A binder for this site on a bacterial DUF3307 domain-containing protein faces a mixed surface. Its mostly helical segments place leucines and alanines among serines, amides and charged side chains, so covering the nonpolar groups risks stripping water from polar neighbors that then need new partners.

Target sequence: MHWIYAHFIGDYIIQNDWMANNKKSSPWPAMVHALVYLIPFLFCPLTWWQILFIGLQHYIQDRSSFVHQFLLLKGSAKFASAPYAPWSLILTDNIFHILWIALVASSTGY

Starting nanobody sequence: QVQLQESGGGLVQAGGSLRLSCAASGSIDDHALYGWYRQAPGKQREFVAISADLLTYLAGSVKGRFTISRDNAKNTVYLQMNSLEPEDTAVYYCNVIQNYQEYWGQGTQVTVSA

Co-folded model of the target and the binder:
Amino acid sequence: MHWIYAHFIGDYIIQNDWMANNKKSSPWPAMVHALVYLIPFLFCPLTWWQILFIGLQHYIQDRSSFVHQFLLLKGSAKFASAPYAPWSLILTDNIFHILWIALVASSTGY
Amino acid sequence: QVQLQESGGGLVQAGGSLRLSCAASGSIDDHALYGWYRQAPGKQREFVAISADLLTYLAGSVKGRFTISRDNAKNTVYLQMNSLEPEDTAVYYCNVIQNYQEYWGQGTQVTVSA
Repeated sequence: MHWIYAHFIGDYIIQNDWMANNKKSSPWPAMVHALVYLIPFLFCPLTWWQILFIGLQHYIQDRSSFVHQFLLLKGSAKFASAPYAPWSLILTDNIFHILWIALVASSTGY
Repeated sequence: QVQLQESGGGLVQAGGSLRLSCAASGSIDDHALYGWYRQAPGKQREFVAISADLLTYLAGSVKGRFTISRDNAKNTVYLQMNSLEPEDTAVYYCNVIQNYQEYWGQGTQVTVSA
């Protein structure tokens, strides 16, 4: 299975409202989400440390305000504000997850 | 669930100052994104300021005159408005985004007389 499918399965098919709505507010929903997010990646030709780095980054980003801060720092405050928010934030969040997985997966020629 | 209450609006002469407050009730994390918006009669709601953690951003039309600050212990964000102009007359709205969910206050009227 290509890792792009694993990402969308983990973030959109497996994730529920409890995970999505509480992961920035509490470490427990974020940890549960990161762990179940990794399940589809077990069907990808990835090493255990690649899967570990994918899961760790996903948890750290989901717990942080990185996406908000990135958009403000690069001068995209209007894009980070209504009416584009919260969809602009969700889109940017997904792009960073995908870029990280692409970088990690490239380390073995995937 | 989050409920927002704005206060501190009123009538002021041009060149004067006002301080708006927005108190949030409910569970708010320290990473919530606070914003101020305004809507003048017959115009679209426009962006005024955003506070995200230690970062703040102000619209060009108010930069240098307005300051946004927050008190996480009280779940309150402030908009200090100095050197007010009649063009600043609007209903000012508070906004919070937390866990990619958006919450709005009811607004407070600011009127700046010439």

Every structure and outcome here reflects a computed view of the interface, and none is a laboratory measurement. Residues are numbered sequentially along each chain, without an antibody numbering scheme. All mutations are in the binder, and each variant is compared with its parent, the best design so far.

## Variant 1: positions 29 and 57

With p.Asp29Gly and p.Tyr57Gln, the predicted interaction with the target benefits. Gly29 in CDR1 gives up a hydrogen bond to target Ser25, while Gln57 in CDR2 rests against target Ala77 as tyrosine did. The binder's backbone gains hydrogen bonds at His31 and Leu55, to target His68 and Gln69 respectively, suggesting that the loops settle differently. Neither mutation can be credited alone, and both carry forward.

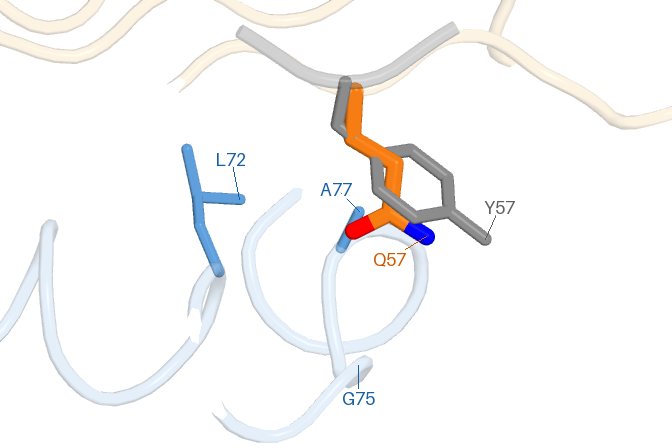
The p.Tyr57Gln site, with the old side chain gray, the new one orange, and target Leu72, Gly75 and Ala77 blue. Throughout, dashed lines are the polar contacts of just the one model drawn; the text goes by what most predictions agree on, which may be fewer bonds.

## Variant 2: positions 31, 53 and 102

Compared with the parent, p.His31Asn, p.Asp53Glu and p.Glu102Gln together are predicted to enhance affinity. Asn31 in CDR1 keeps histidine's contacts and adds hydrogen bonds to the target backbone at Lys24 and Arg63, a plausible source of the gain. Glu53 in CDR2 still bonds to target Ser65, and Gln102 in CDR3 still touches target Pro86. Binder Gln98 also gains a bond to target Ser25. This variant becomes the parent.

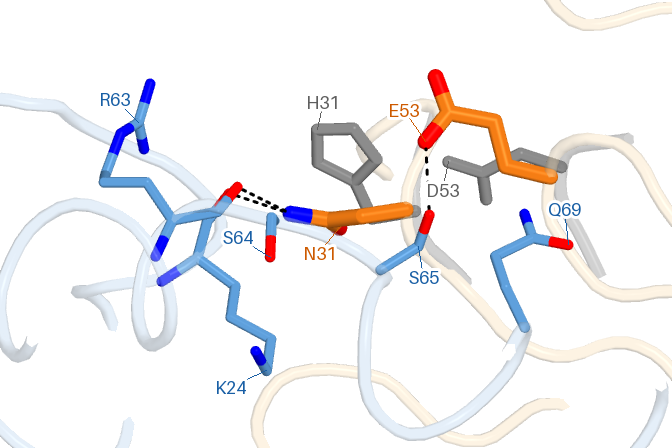
The p.His31Asn and p.Asp53Glu sites with target Lys24, Arg63, Ser65 and Gln69.

## Variant 3: positions 31, 52 and 100

For p.Asn31Leu, p.Ala52Ser and p.Tyr100Trp, predicted affinity is compromised. Leucine's nonpolar side chain cannot reproduce asparagine's bonds to the target backbone. Trp100 in CDR3 covers the same residues as tyrosine but loses the hydrogen bond to target Asp93. A new bond from binder Ser52 to target Gln69 apparently fails to compensate.

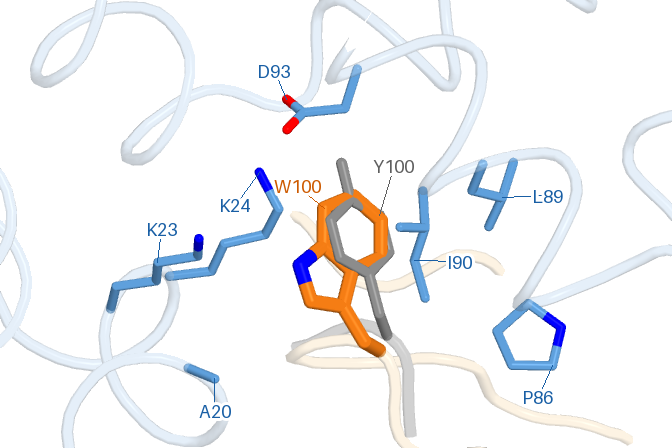
The p.Tyr100Trp site with target Lys24, Leu89, Ile90 and Asp93.

## Variant 4: positions 27, 33 and 97

Combining p.Ser27Phe, p.Leu33Ala and p.Ile97Thr makes modelled binding much weaker. In CDR1, Phe27 leans on target Ser25 and Ala33 stays against target His68. Thr97 in CDR3 leaves target Pro86 and Leu89 for His68, and the backbone of binder Asn31 loses its bond to that histidine. Shrinking the side chains at 33 and 97 may loosen this region, though their effects are not separated.

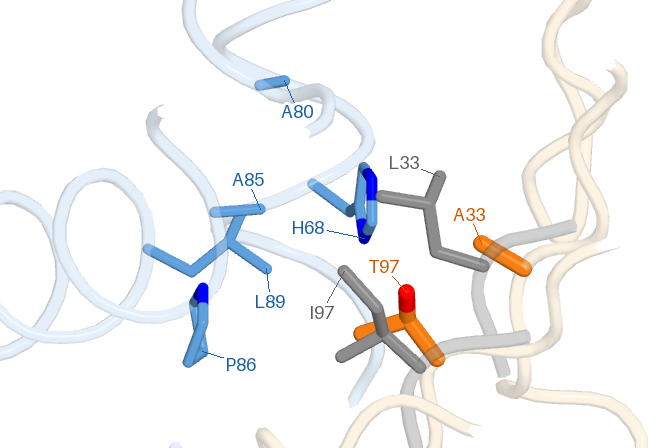
The p.Ile97Thr and p.Leu33Ala sites with target His68, Pro86 and Leu89.

## Variant 5: positions 33 and 99

Benchmarked against the parent, the variant with p.Leu33Thr and p.Asn99Phe ranks far lower for predicted binding. Asn99 in CDR3 hydrogen-bonds to target Ser25 and to the target backbone at Asn21, Lys23 and Lys24. Phenylalanine covers this stretch without those bonds, probably leaving polar groups unsatisfied. Thr33 gains a bond to target His68, while binder Asn31 loses its own.

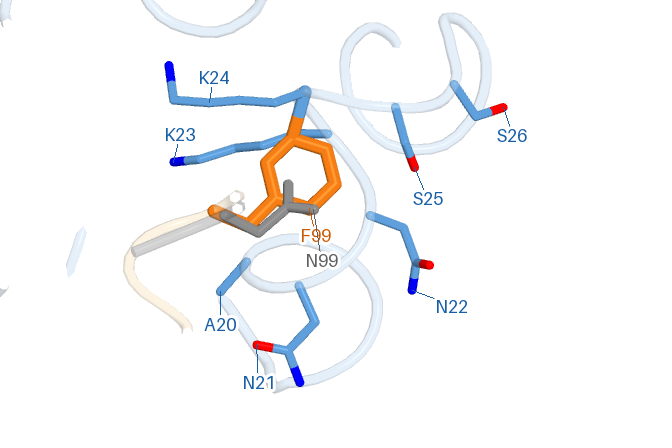
The p.Asn99Phe site with target Ala20 through Ser26.

## Variant 6: position 57

With p.Gln57His, the predicted interaction is essentially unaffected. Histidine meets target Ala77 just as glutamine does, suggesting that this contact needs no amide. The bond from binder Gln98 to target Ser25 disappears at no evident cost. The parent stays unchanged.

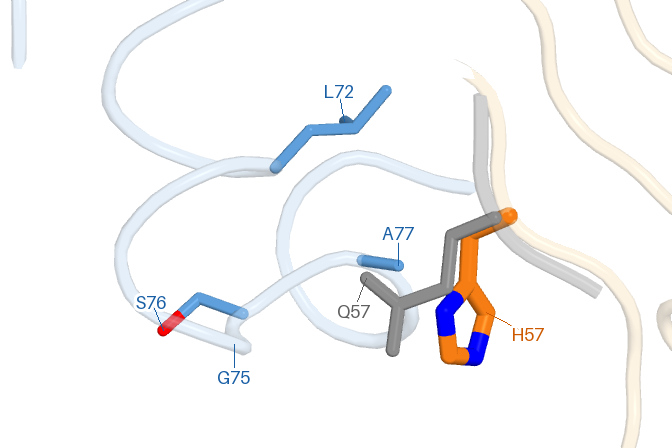
The p.Gln57His site with target Leu72, Gly75, Ser76 and Ala77.

## Variant 7: positions 53, 54 and 97

Relative to the parent, p.Glu53Lys, p.Leu54Met and p.Ile97Val are predicted to reduce affinity sharply. Lys53 reverses the charge and loses the hydrogen bond to target Ser65, whose hydroxyl suits a carboxylate partner. Met54 preserves contact with target Gln69, but the shorter Val97 only grazes target His68 and Leu89. Binder Asn31 also lets go of target Lys24, so several losses may contribute.

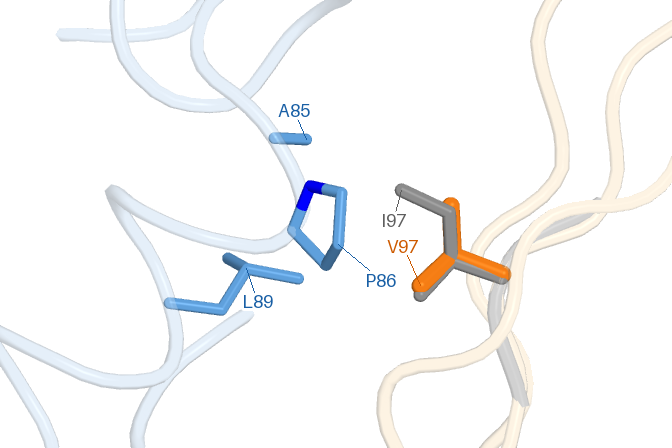
The p.Ile97Val site with target Ala85, Pro86 and Leu89.

## Variant 8: positions 50, 99 and 100

For p.Ile50Tyr, p.Asn99Gln and p.Tyr100Met, expected affinity is severely compromised. In the parent, Ile50 in CDR2 sits against target Leu72, Ala80 and Ser81, while binder Asn99 and Tyr100 supply hydrogen bonds. The variant cannot be placed reliably on the target, so no new contacts are available to explain the decline.

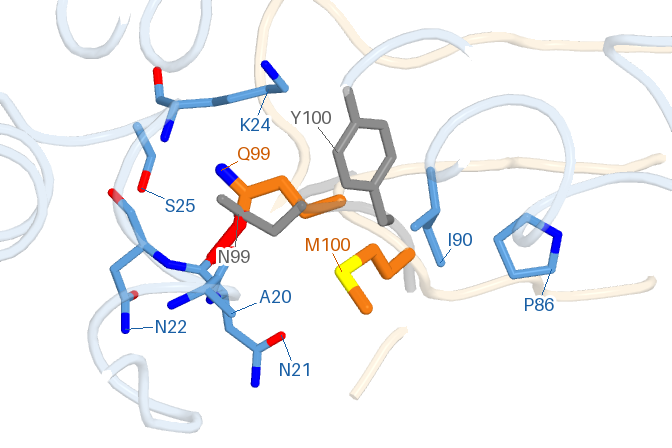
The p.Asn99Gln and p.Tyr100Met sites with target Asn21, Lys24, Ser25 and Ile90.

## Variant 9: positions 31 and 33

Pairing p.Asn31Tyr with p.Leu33Ser makes computed binding weaker. Tyr31 retains contact with target Ser65 but none of asparagine's hydrogen bonds, perhaps because its ring is too bulky to approach the backbone. Ser33 adds a bond to target His68, which seems insufficient in exchange.

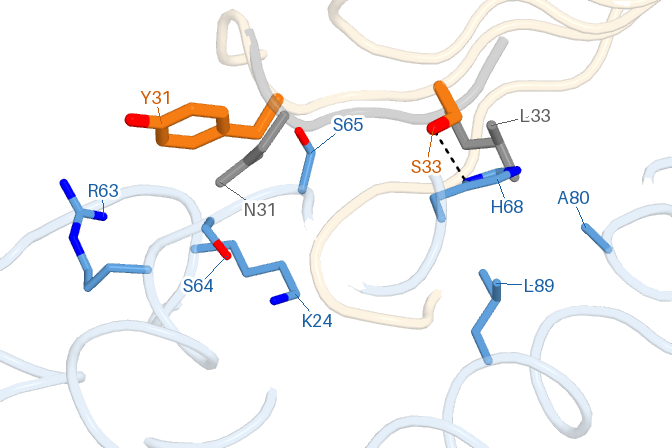
The p.Asn31Tyr and p.Leu33Ser sites with target Lys24, Arg63, Ser65 and His68.

## Variant 10: positions 27 and 55

Against the parent, the variant with p.Ser27Gln and p.Leu55Pro ranks lower for predicted binding. Gln27 loses a marginal contact with target Ser25. Pro55 in CDR2 still lies against target Gln69, Leu72 and Leu73, but its backbone no longer bonds to Gln69, consistent with proline's lack of an amide hydrogen. Nearby, binder Glu53 loses its bond to target Ser65, although binder Gln57 gains one to the backbone of target Leu72.

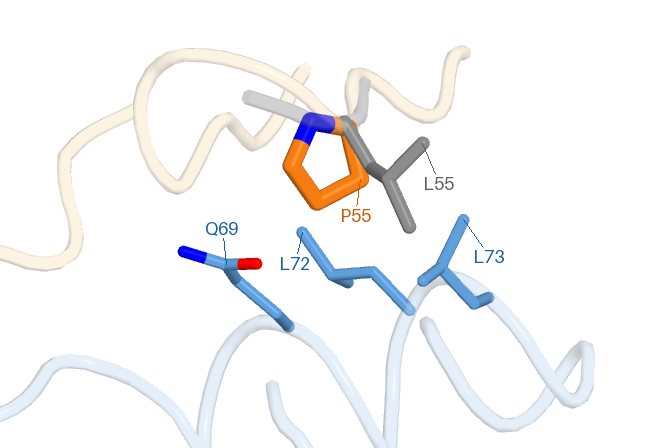
The p.Leu55Pro site with target Gln69, Leu72 and Leu73.

## Variant 11: position 50

With p.Ile50His, the modelled interaction suffers greatly. Histidine touches target Leu72, Ala80 and Ser81 just as isoleucine does, while binder Ala52 loses touch with target His68. These modest changes hardly explain so large a drop. A likely inference is that a flat, polar ring suits this largely nonpolar patch poorly.

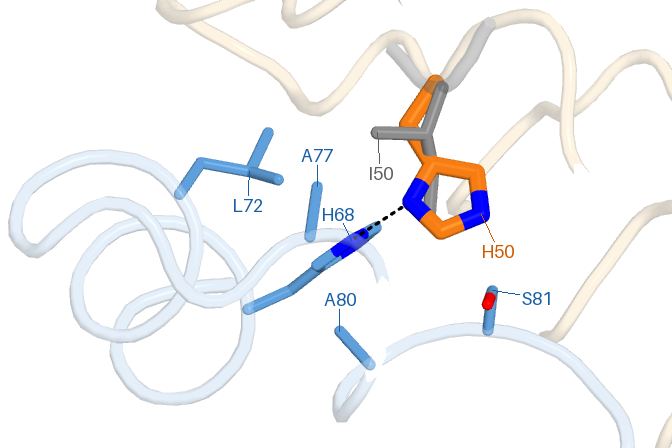
The p.Ile50His site with target His68, Leu72, Ala80 and Ser81.

## Variant 12: positions 31 and 33

Compared with the parent, p.Asn31Asp with p.Leu33Phe is predicted to reduce affinity. Phe33 extends beyond target His68 to Leu72 and Ala80, but Asp31 loses its hydrogen bonds and merely brushes the target. Aspartate resembles asparagine in shape, yet its charged side chain cannot donate a hydrogen bond to a backbone carbonyl, which may account for the loss.

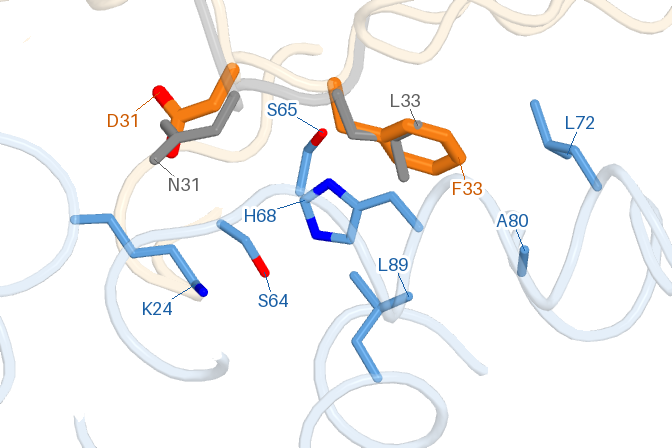
The p.Asn31Asp and p.Leu33Phe sites with target Lys24, Ser65, His68, Leu72 and Ala80.

## Variant 13: positions 31 and 57

For p.Asn31His and p.Gln57Tyr, both returns to starting residues, predicted affinity is compromised. His31 keeps the bond to the target backbone at Arg63 but loses the one at Lys24. Tyr57 still meets target Ala77, though binder Phe47 no longer does. The missing bond is a plausible cause, but either reversion could contribute.

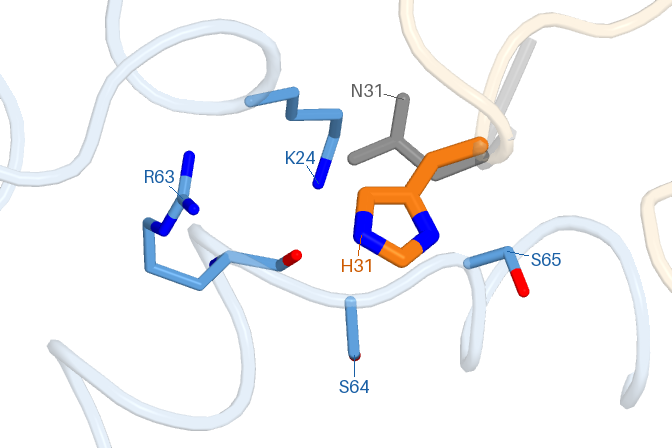
The p.Asn31His site with target Lys24, Arg63, Ser64 and Ser65.

## Variant 14: positions 33 and 52

Together, p.Leu33Ile and p.Ala52Pro make predicted binding much weaker. Both parent residues lie against target His68. Branching near the backbone at 33 or a rigid proline in CDR2 could distort that fit, but no dependable bound arrangement emerges, so this remains conjecture.

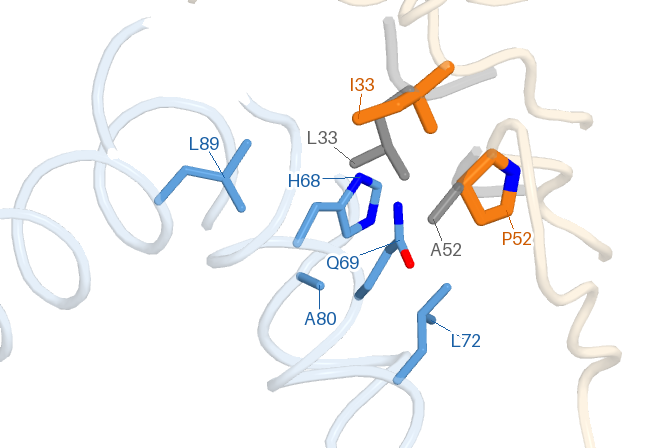
The p.Ala52Pro and p.Leu33Ile sites with target His68, Gln69 and Leu72.

## Variant 15: position 99

Benchmarked against the parent, p.Asn99His ranks lower for computed binding. Histidine keeps bonds to the target backbone at Asn21 and Lys24, loses the one at Lys23, and now meets target Ser25 through its backbone. Because this mutation comes alone, it points to a preference for asparagine, whose compact amide probably matches this stretch better.

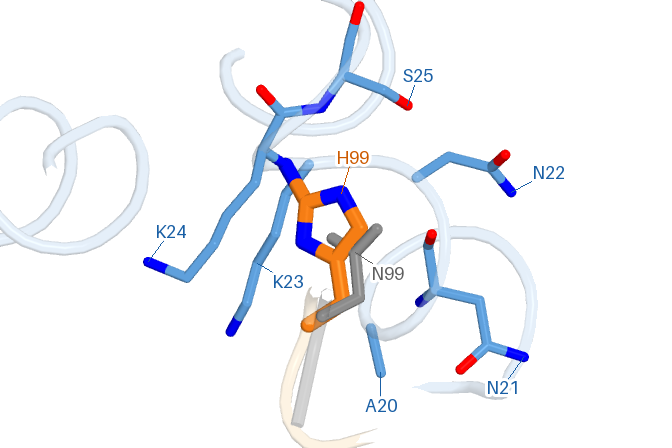
The p.Asn99His site with target Ala20 through Ser25.

## Variant 16: position 97

With p.Ile97Asp, the predicted interaction benefits. Aspartate stays against target Leu89, gives up target Pro86 and forms no hydrogen bond to the target, so its own contacts do not explain the gain. Binder Ile50, Gln57 and Gln102 pick up contacts with target Ala77, Gly75 and Ala85 respectively, which may reflect a small shift in seating. The bond from binder Gln98 to target Ser25 again appears dispensable. The mutation is kept.

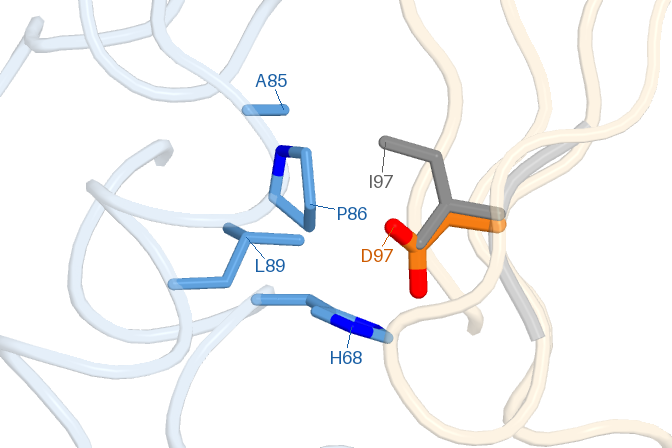
The p.Ile97Asp site with target His68, Ala85, Pro86 and Leu89.

## What the predictions favor

The best design is variant 16, carrying p.Asp29Gly, p.His31Asn, p.Asp53Glu, p.Tyr57Gln, p.Ile97Asp and p.Glu102Gln. Its predicted binding is far better than that of the starting nanobody, and its interface is modelled with moderate confidence.

Final nanobody sequence: QVQLQESGGGLVQAGGSLRLSCAASGSIGDNALYGWYRQAPGKQREFVAISAELLTQLAGSVKGRFTISRDNAKNTVYLQMNSLEPEDTAVYYCNVDQNYQQYWGQGTQVTVSA

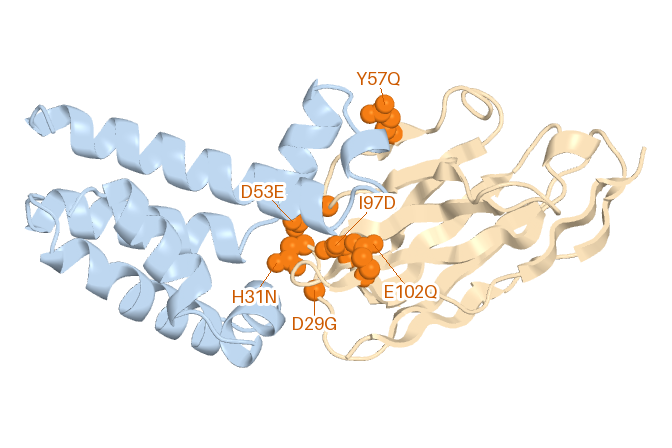
The whole final complex, with the target pale blue, the binder pale orange, and side chains that differ from the start as orange spheres.

The predictions favor compact amides facing the target's exposed backbone: binder Asn99 along target Asn21 to Ser25 and, judging from combined mutations, binder Asn31 between target Lys24 and Arg63. Beside target Leu72 and Ala80, they prefer aliphatic isoleucine to histidine at binder position 50. Aspartate outperforms isoleucine at binder position 97, for unclear reasons, while position 57 accepts glutamine or histidine.

Less directly, they support an acidic residue at binder position 53 for target Ser65, tyrosine at 100 for target Asp93, and leucines at 33 and 55 along the target helix bearing His68 and Gln69. The binder's framework residues Tyr37, Phe47 and Trp104 provide aromatic contacts around target Ser81 and Ala82, but are untested.

The changes to avoid are rings at binder positions 31 and 99, histidine at 50 and, more tentatively, lysine at 53 or proline at 52 or 55. Variants that add a contact while giving up established hydrogen bonds to the target backbone are consistently predicted to bind more weakly.